# Binder design against a Janthinobacterium DUF3349 protein

The target is a DUF3349 domain-containing protein from Janthinobacterium.

Target sequence: MRLQDTLPPPLSGAARMLRSAYPGGMPDAAYFPVLALLYEHFSDRNLALLVAAVTGKDEARVGNDIHACASSKPEPAAIAAVRSLLERHGLQAVCAEDE

Starting minibinder: SDEEILRKVAKFIEEKIKEYEKKGDSEEAKEIIEVLRFLKKKIIKSLEDGDEYFTPENLRKLIENQLKETKNEDLKKILKEILEILDQ

A model of the two together, with the target as the first chain:
Amino acid sequence: MRLQDTLPPPLSGAARMLRSAYPGGMPDAAYFPVLALLYEHFSDRNLALLVAAVTGKDEARVGNDIHACASSKPEPAAIAAVRSLLERHGLQAVCAEDE
Amino acid sequence: SDEEILRKVAKFIEEKIKEYEKKGDSEEAKEIIEVLRFLKKKIIKSLEDGDEYFTPENLRKLIENQLKETKNEDLKKILKEILEILDQ
């Protein structure tokens, strides 16, 4: 049996980061802040693939949520909290290709 | 095609970024450059990834939201020009 949703680089590193940050699963409160935080670092397709793989949500649903999040951003404090957590789990390395 | 339209928009954005980079560092110019770099980055990543989720229609909606949020008149003019490209 294959690993669930073996993703190509750079998605595999981002998936590892998210699973490390949320070992018991991503809580509902973090979902939209994670989408908002990562929006500019991935294409919409890749962000949908990544988050669907990590959360088990339907990819098309995640795609719709990405567009909703781009139009109506989550609270800045919620985004900042997720940023702080993900920075401890490798966010800087995941985003480094855009330097 | 969708890809062709997105490439035209990316080229237009790149030219505007260069134009405003020459105009100094006013807060208005910084805002214009920041927004345009964000849009260009999304478009380029979409083109690189063959992104069926980021269509000209989705870009239109993103631009319309930026129009509602900004008070920068120069940025509004640029965003409206992008909408014209999307309309052909």

Every structure and outcome here is computed, and none rests on a binding measurement.

## Variant 1

The binder changes K to T at position 45 and D to Q at position 51. K45, in helix 2, lies against target H41, F42 and S43 and forms a salt bridge with D98. D51, in the following loop, hydrogen-bonds to the backbone of target D44 and R45.

The variant comes out behind in the prediction and cannot be placed reliably on the target. Either the shorter threonine or the longer, uncharged glutamine could be responsible.

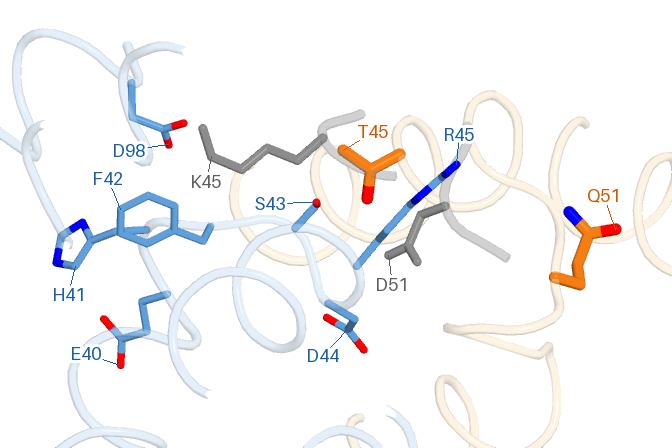
Binder K to T at position 45 and D to Q at position 51 near target H41 to R45 and D98, with old side chains gray, new ones orange and target residues blue. Only one of the repeated predictions is pictured each time, with dashes for its possible hydrogen bonds; a bond that most other predictions lack is treated as absent in the text.

## Variant 2

The starting binder takes K to R at position 40, N to F at position 58 and K to V at position 61. Only N58, in helix 3, has a steady contact, with target H67.

The modelled interface improves greatly, and all three mutations carry forward. F58 rests against both H67 and A70 of the target, V61 grazes S71, and R40 stays clear. Binder E52 also gains a salt bridge with target R45. Wider nonpolar coverage by the phenyl ring is a plausible cause, though this variant does not isolate it.

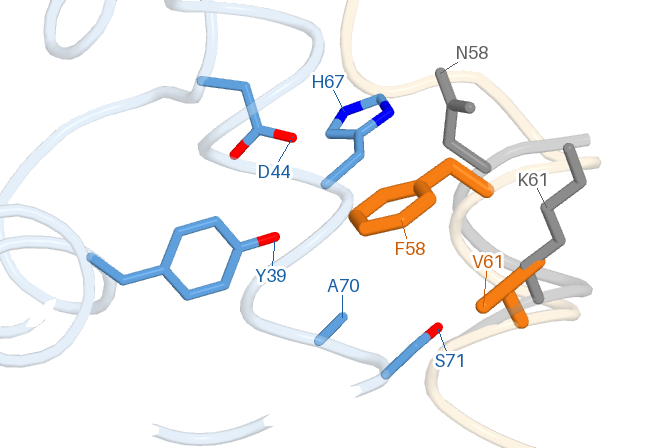
Binder N to F at position 58 and K to V at position 61, beside target H67, A70 and S71.

## Variant 3

Next come F to D at position 38 and E to L at position 52. Binder F38, in helix 2, leans on target Y39 and E40, while loop residue E52 pairs with target R45.

This falls far behind the best design so far, with no dependable binding position predicted. An aspartate beside target E40 may be repelled, and leucine cannot keep the salt bridge.

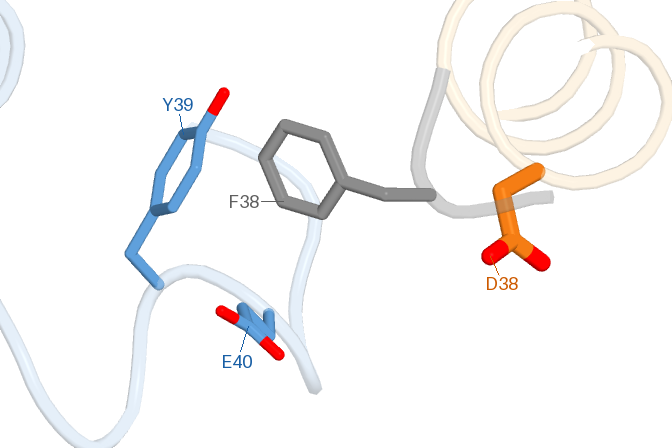
Binder F to D at position 38, with target Y39 and E40.

## Variant 4

The single mutation is K to L at position 45. The binder lysine lies along target H41, F42 and S43, with backbone hydrogen bonds to H41 and D98 and a salt bridge to D98.

The prediction puts the variant ahead, so L45 is kept. It gives up the polar bonds and sits against target F42 and S43. Leucine probably fits this patch well while avoiding the cost of stripping water from a charge.

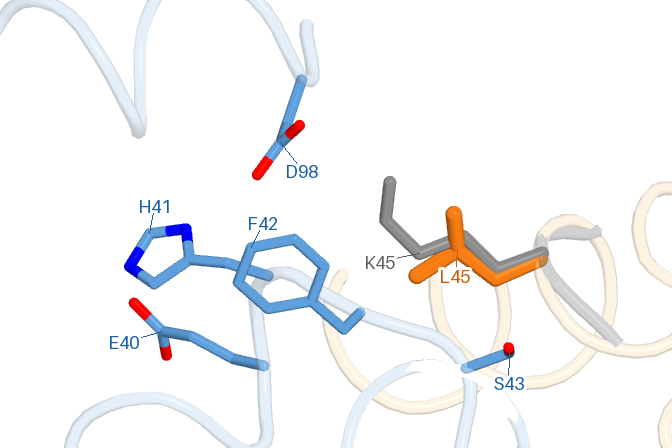
Binder K to L at position 45, near target H41, F42, S43 and D98.

## Variant 5

Here the binder changes K to E at position 41 and Y to D at position 53. K41, in helix 2, only brushes target E40 and H41. Loop residue Y53 covers target D44, R45 and G63, hydrogen-bonds to E59 and makes a backbone hydrogen bond with H67.

The modelled interface deteriorates sharply, leaving the binder's placement uncertain. Losing the tyrosine ring may be costly, and both mutations bring negative charge toward acidic target residues.

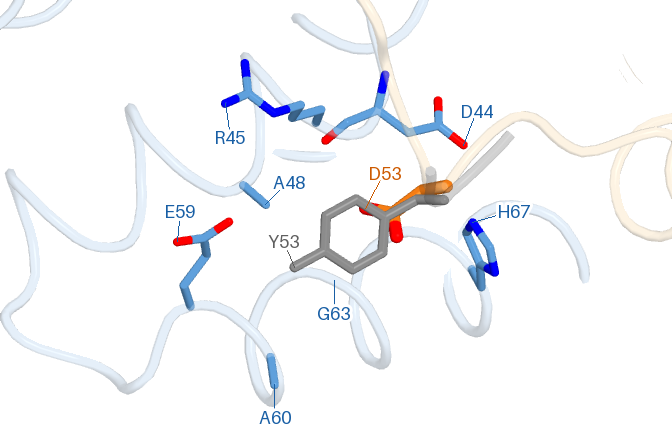
Binder Y to D at position 53, overlaid on the earlier design's pose, with target D44, R45, E59, G63 and H67.

## Variant 6

The binder changes F to L at position 58, where the ring spans target H67 and A70.

The result is far behind in the prediction. L58 touches H67 but misses A70. Binder L62 gains contact with target Y39, but E52 loses its salt bridge to target R45 and Y53 leaves target G63. Nonpolar character alone seems insufficient, and the ring's reach may help seat the neighboring loop.

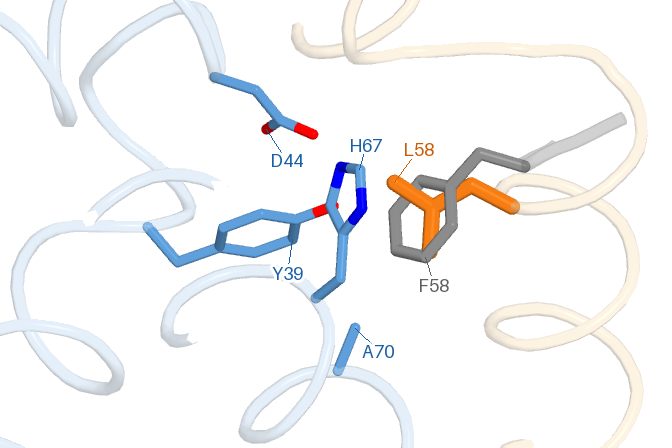
Binder F to L at position 58, near target H67 and A70.

## Variant 7

This variant combines F to L at position 38, F to Y at position 54 and F to M at position 58. Binder F38 contacts target Y39 and E40, loop residue F54 contacts D44, and F58 contacts H67 and A70.

It comes out well behind, without a trustworthy modelled complex. The substitutions look conservative, but removing flat rings or adding a hydroxyl could each spoil a close fit.

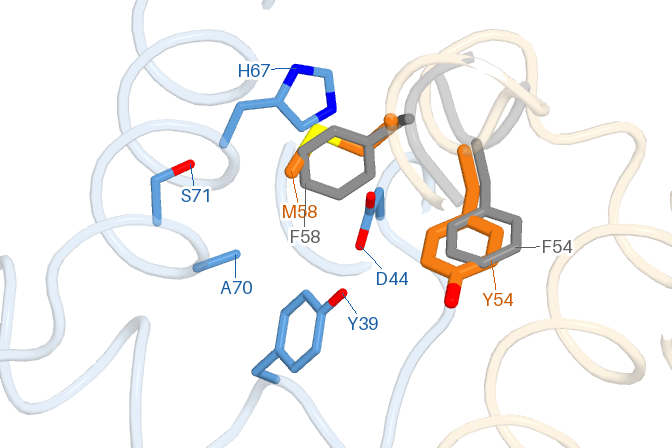
Binder F to M at position 58 and F to Y at position 54, with target Y39, D44, H67 and A70.

## Variant 8

An F to H mutation at position 58 replaces the binder ring lying over target H67 and A70.

The modelled interface deteriorates heavily. H58 touches and hydrogen-bonds to H67, but no longer reaches A70. Together with the leucine result, this suggests the site needs a side chain both broad and nonpolar.

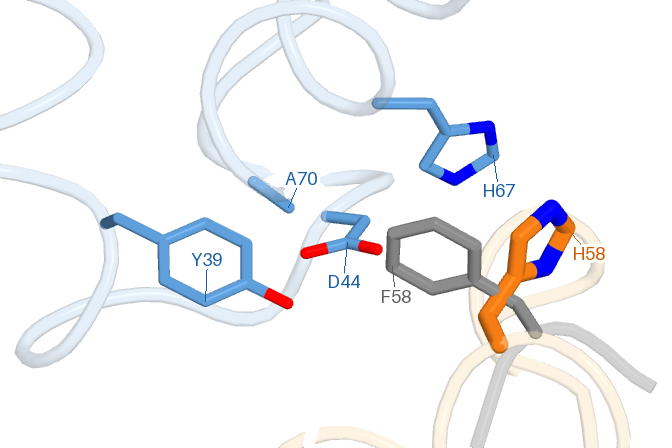
Binder F to H at position 58, near target H67 and A70.

## Variant 9

The mutations are K to R at position 42, L to Q at position 45 and F to Y at position 54. Binder K42, in helix 2, hydrogen-bonds to the backbone of target Y39 and F42 and forms a salt bridge with D44. Binder L45 rests on target F42 and S43, and binder F54 on D44.

The prediction leaves this far behind and finds no clear docking arrangement. Arginine keeps the charge but may not fit lysine's bonding geometry. The added polarity at positions 45 and 54 could also contribute.

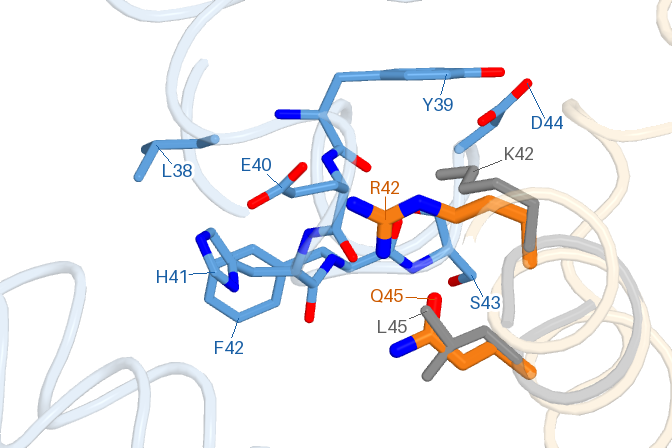
Binder K to R at position 42 and L to Q at position 45, overlaid on the earlier design's pose, with target Y39 to D44.

## Variant 10

The binder takes E to R at position 48 and N to V at position 65. E48, in helix 2, has no lasting target contact. N65, in helix 3, hydrogen-bonds to the backbone of target A70.

The modelled interface improves, making this the best design so far. R48 forms a salt bridge with target D98, while V65 lightly touches A70 and S71. The charge reversal may suit the target's acidic end, although valine could share the credit.

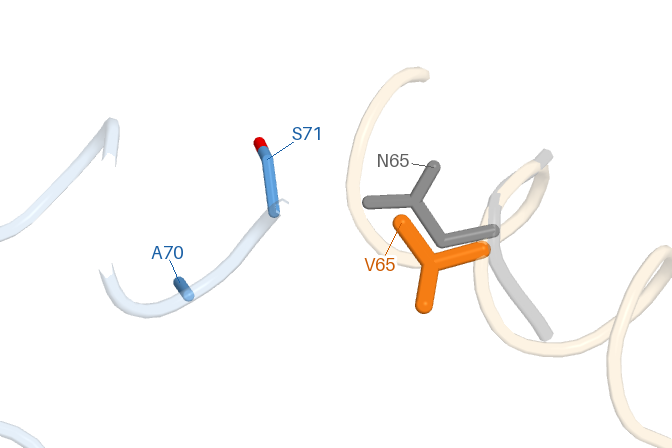
Binder N to V at position 65, beside target A70 and S71.

## Variant 11

The changes are D to A at position 49, F to K at position 54 and V to L at position 61. Binder D49, in helix 2, hydrogen-bonds to target S43 and N46. Binder F54 sits against target D44, and V61 skims S71.

The variant drops far behind, its predicted placement unreliable. Alanine cannot make D49's hydrogen bonds and lysine lacks F54's ring, so either loss could matter.

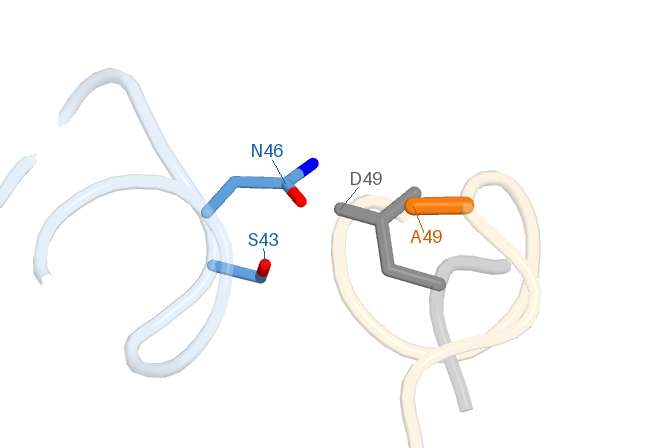
Binder D to A at position 49, with target S43 and N46.

## Variant 12

The binder changes K to E at position 41 and L to I at position 45. K41 just meets target E40 and H41, and L45 lies on target F42 and S43.

A large deterioration follows, with no settled position in the model. Glutamate at 41 also features in variant 5, consistent with charge repulsion. However, isoleucine branches closer to the backbone than leucine and may itself fit poorly.

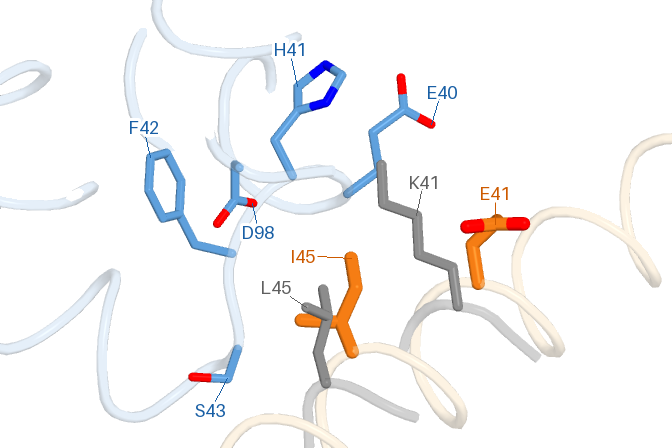
Binder L to I at position 45 and K to E at position 41, near target E40 to S43 and D98.

## Variant 13

Helix 3 receives F to M at position 58, V to F at position 61 and L to N at position 62. Binder F58 covers target H67 and A70, V61 grazes S71, and L62 lightly meets Y39 and A70.

In the prediction, this lands far behind. M58 touches only H67, F61 finds no steady partner, and N62 hydrogen-bonds to target Y39. Binder Y53 again leaves target G63. The pattern resembles variant 6, which points toward position 58 without clearing the other mutations.

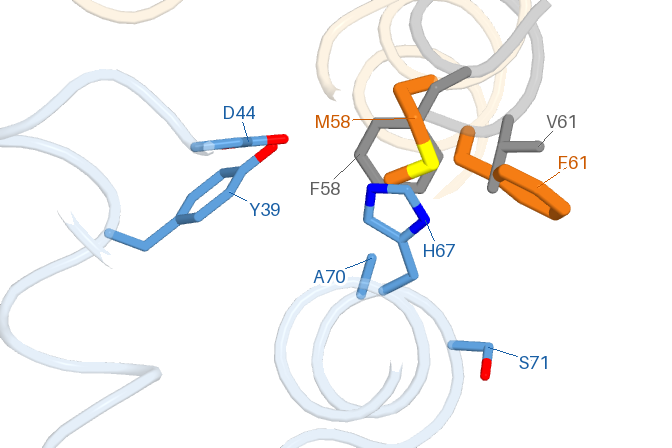
Binder F to M at position 58 and V to F at position 61, with target H67, A70 and S71.

## Variant 14

This variant has L to F at position 6, E to K at position 34 and S to A at position 46. Binder L6, in helix 1, and E34, in helix 2, make no steady target contact. Binder S46 brushes target S43.

It comes out ahead in the prediction, and all three mutations are retained. A46 still only brushes S43 and the others stay clear, so contacts do not explain the gain. Alanine's preference for helices or the more positive overall charge might help.

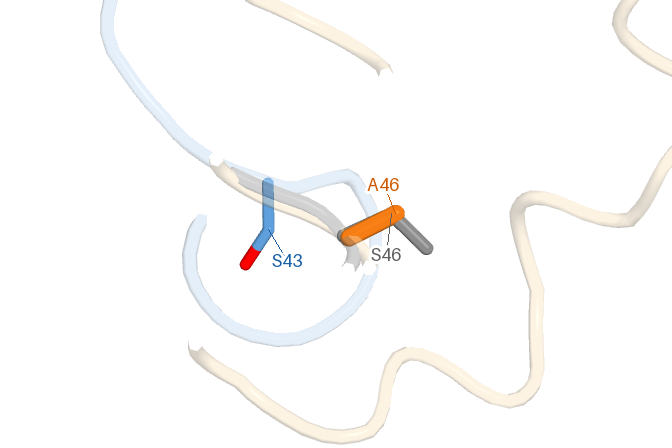
Binder S to A at position 46, beside target S43.

## Variant 15

The mutation is D to E at position 87, in binder helix 4, away from the target.

The prediction is essentially unchanged, and D87 stays. Glutamate keeps the same charge and likewise makes no contact.

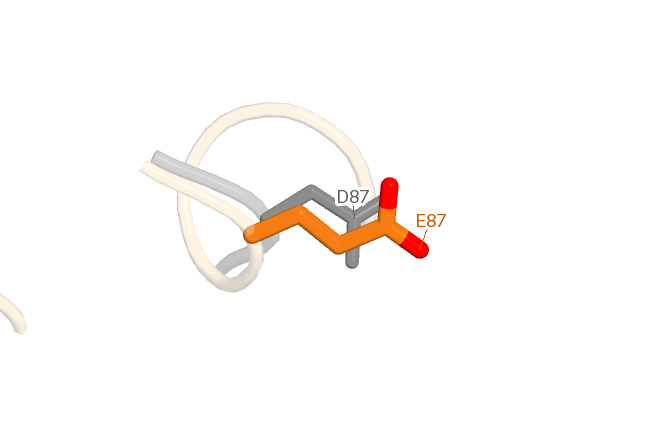
Binder D to E at position 87, with no target residue near enough to draw.

## Variant 16

The binder takes K to M at position 42, D to H at position 51 and F to T at position 58. K42 bonds to target Y39, F42 and D44, D51 to the backbone of D44 and R45, and F58 covers H67 and A70.

The modelled interface deteriorates severely and has no well-defined arrangement. Methionine lacks lysine's bonding amine, histidine lacks aspartate's carboxylate, and threonine is much smaller than phenylalanine. Their effects cannot be separated.

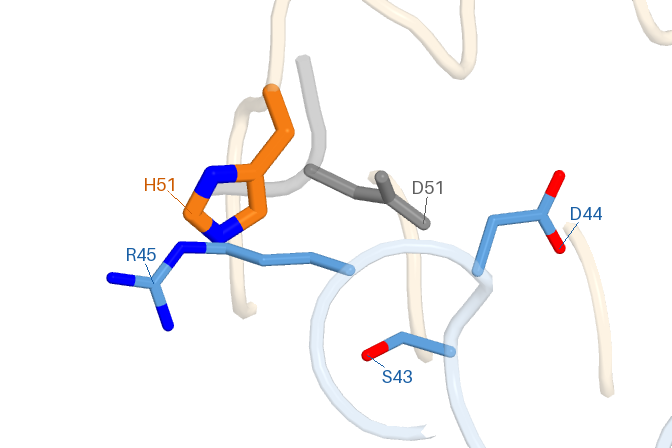
Binder D to H at position 51, overlaid on the earlier design's pose, with target S43, D44 and R45.

## Variant 17

The mutations are K to H at position 42, D to N at position 49 and D to E at position 51. These binder residues bond, respectively, to target Y39, F42 and D44, to S43 and N46, and to the D44 and R45 backbone.

The variant finishes far behind, and its modelled position is doubtful. All three replacements are polar, which suggests this network depends on exact length and charge.

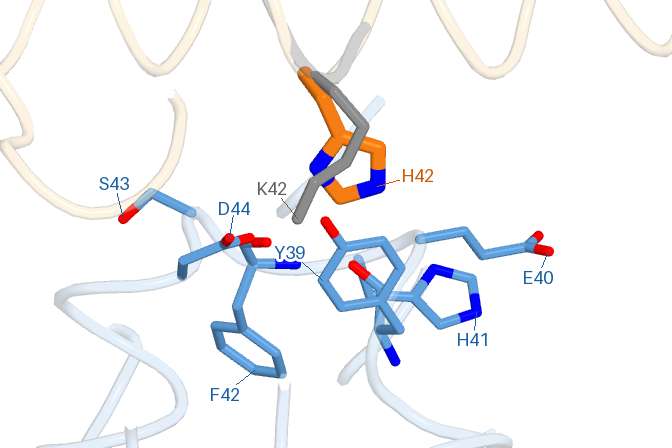
Binder K to H at position 42, overlaid on the earlier design's pose, with target Y39 to D44.

## Variant 18

The binder changes D to Y at position 51 and V to F at position 65. D51 lies against target S43 and bonds to the backbone of D44 and R45. V65 only skims target S71.

The prediction places this behind. Y51 makes no lasting contact, while F65 settles against S71. The lost backbone bonds probably outweigh that added packing, even though aspartate sits near the like charge of target D44.

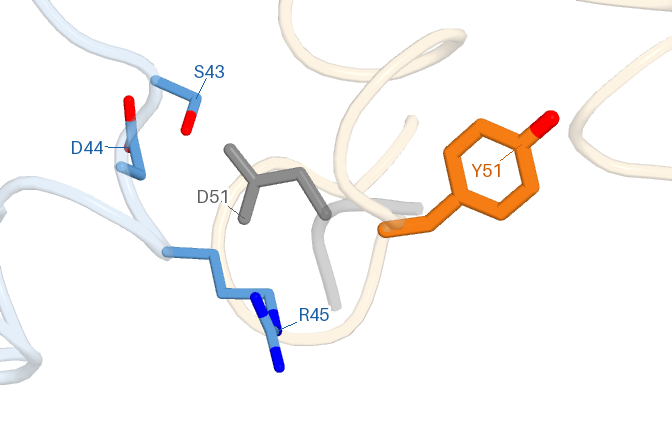
Binder D to Y at position 51, with target S43, D44 and R45.

## Variant 19

Here the mutations are Y to K at position 53, F to D at position 54 and F to L at position 58. Binder Y53 covers target D44, R45, A48 and G63 and bonds to E59 and H67. F54 meets target D44, and F58 spans H67 and A70.

The modelled interface deteriorates greatly, with no credible placement. Leucine at 58 is already unfavorable alone. Removing the loop's rings and putting aspartate beside target D44 probably adds to the loss.

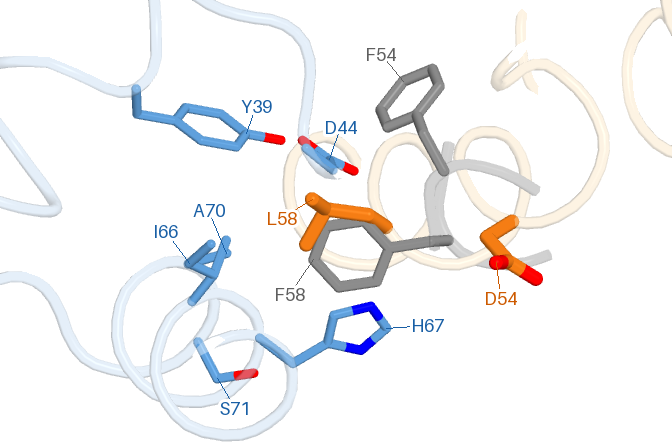
Binder F to L at position 58 and F to D at position 54, with target D44, H67 and A70.

## What the target wants

Variant 14 is the best overall, far ahead of the start in the prediction and with a confidently modelled interface. It carries the mutations of variants 2, 4, 10 and 14.

Final sequence: SDEEIFRKVAKFIEEKIKEYEKKGDSEEAKEIIKVLRFLRKKIILALRDGDEYFTPEFLRVLIEVQLKETKNEDLKKILKEILEILDQ

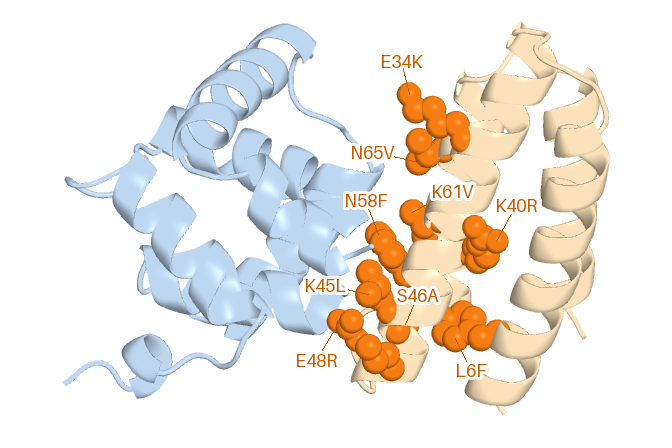
The final complex, with the target pale blue, the binder pale orange and side chains that differ from the start as orange spheres.

The clearest evidence concerns binder positions 58 and 45. The predictions favor phenylalanine at 58, spanning target H67 and A70, over leucine or histidine. At 45 they favor leucine over lysine, against target F42 and S43.

They also favor keeping the polar network around target Y39 to N46: binder K42 for the backbone and D44, D49 for S43 and N46, and D51 for the D44 and R45 backbone. Around it, binder F38 and L62 meet target Y39, F54 meets D44, E52 pairs with R45, and Y53 spreads from D44 to H67. These residues were changed only in combinations, so their individual importance is less certain.

Positive charge appears to suit the target's acidic end. In the final model binder K41 pairs with target D98 and E99, although R48's earlier salt bridge is no longer seen. The predictions argue against acidic residues at binder positions 38, 41, 53 and 54, against removing interface rings, and against assuming that a similar side chain will preserve the hydrogen-bond network.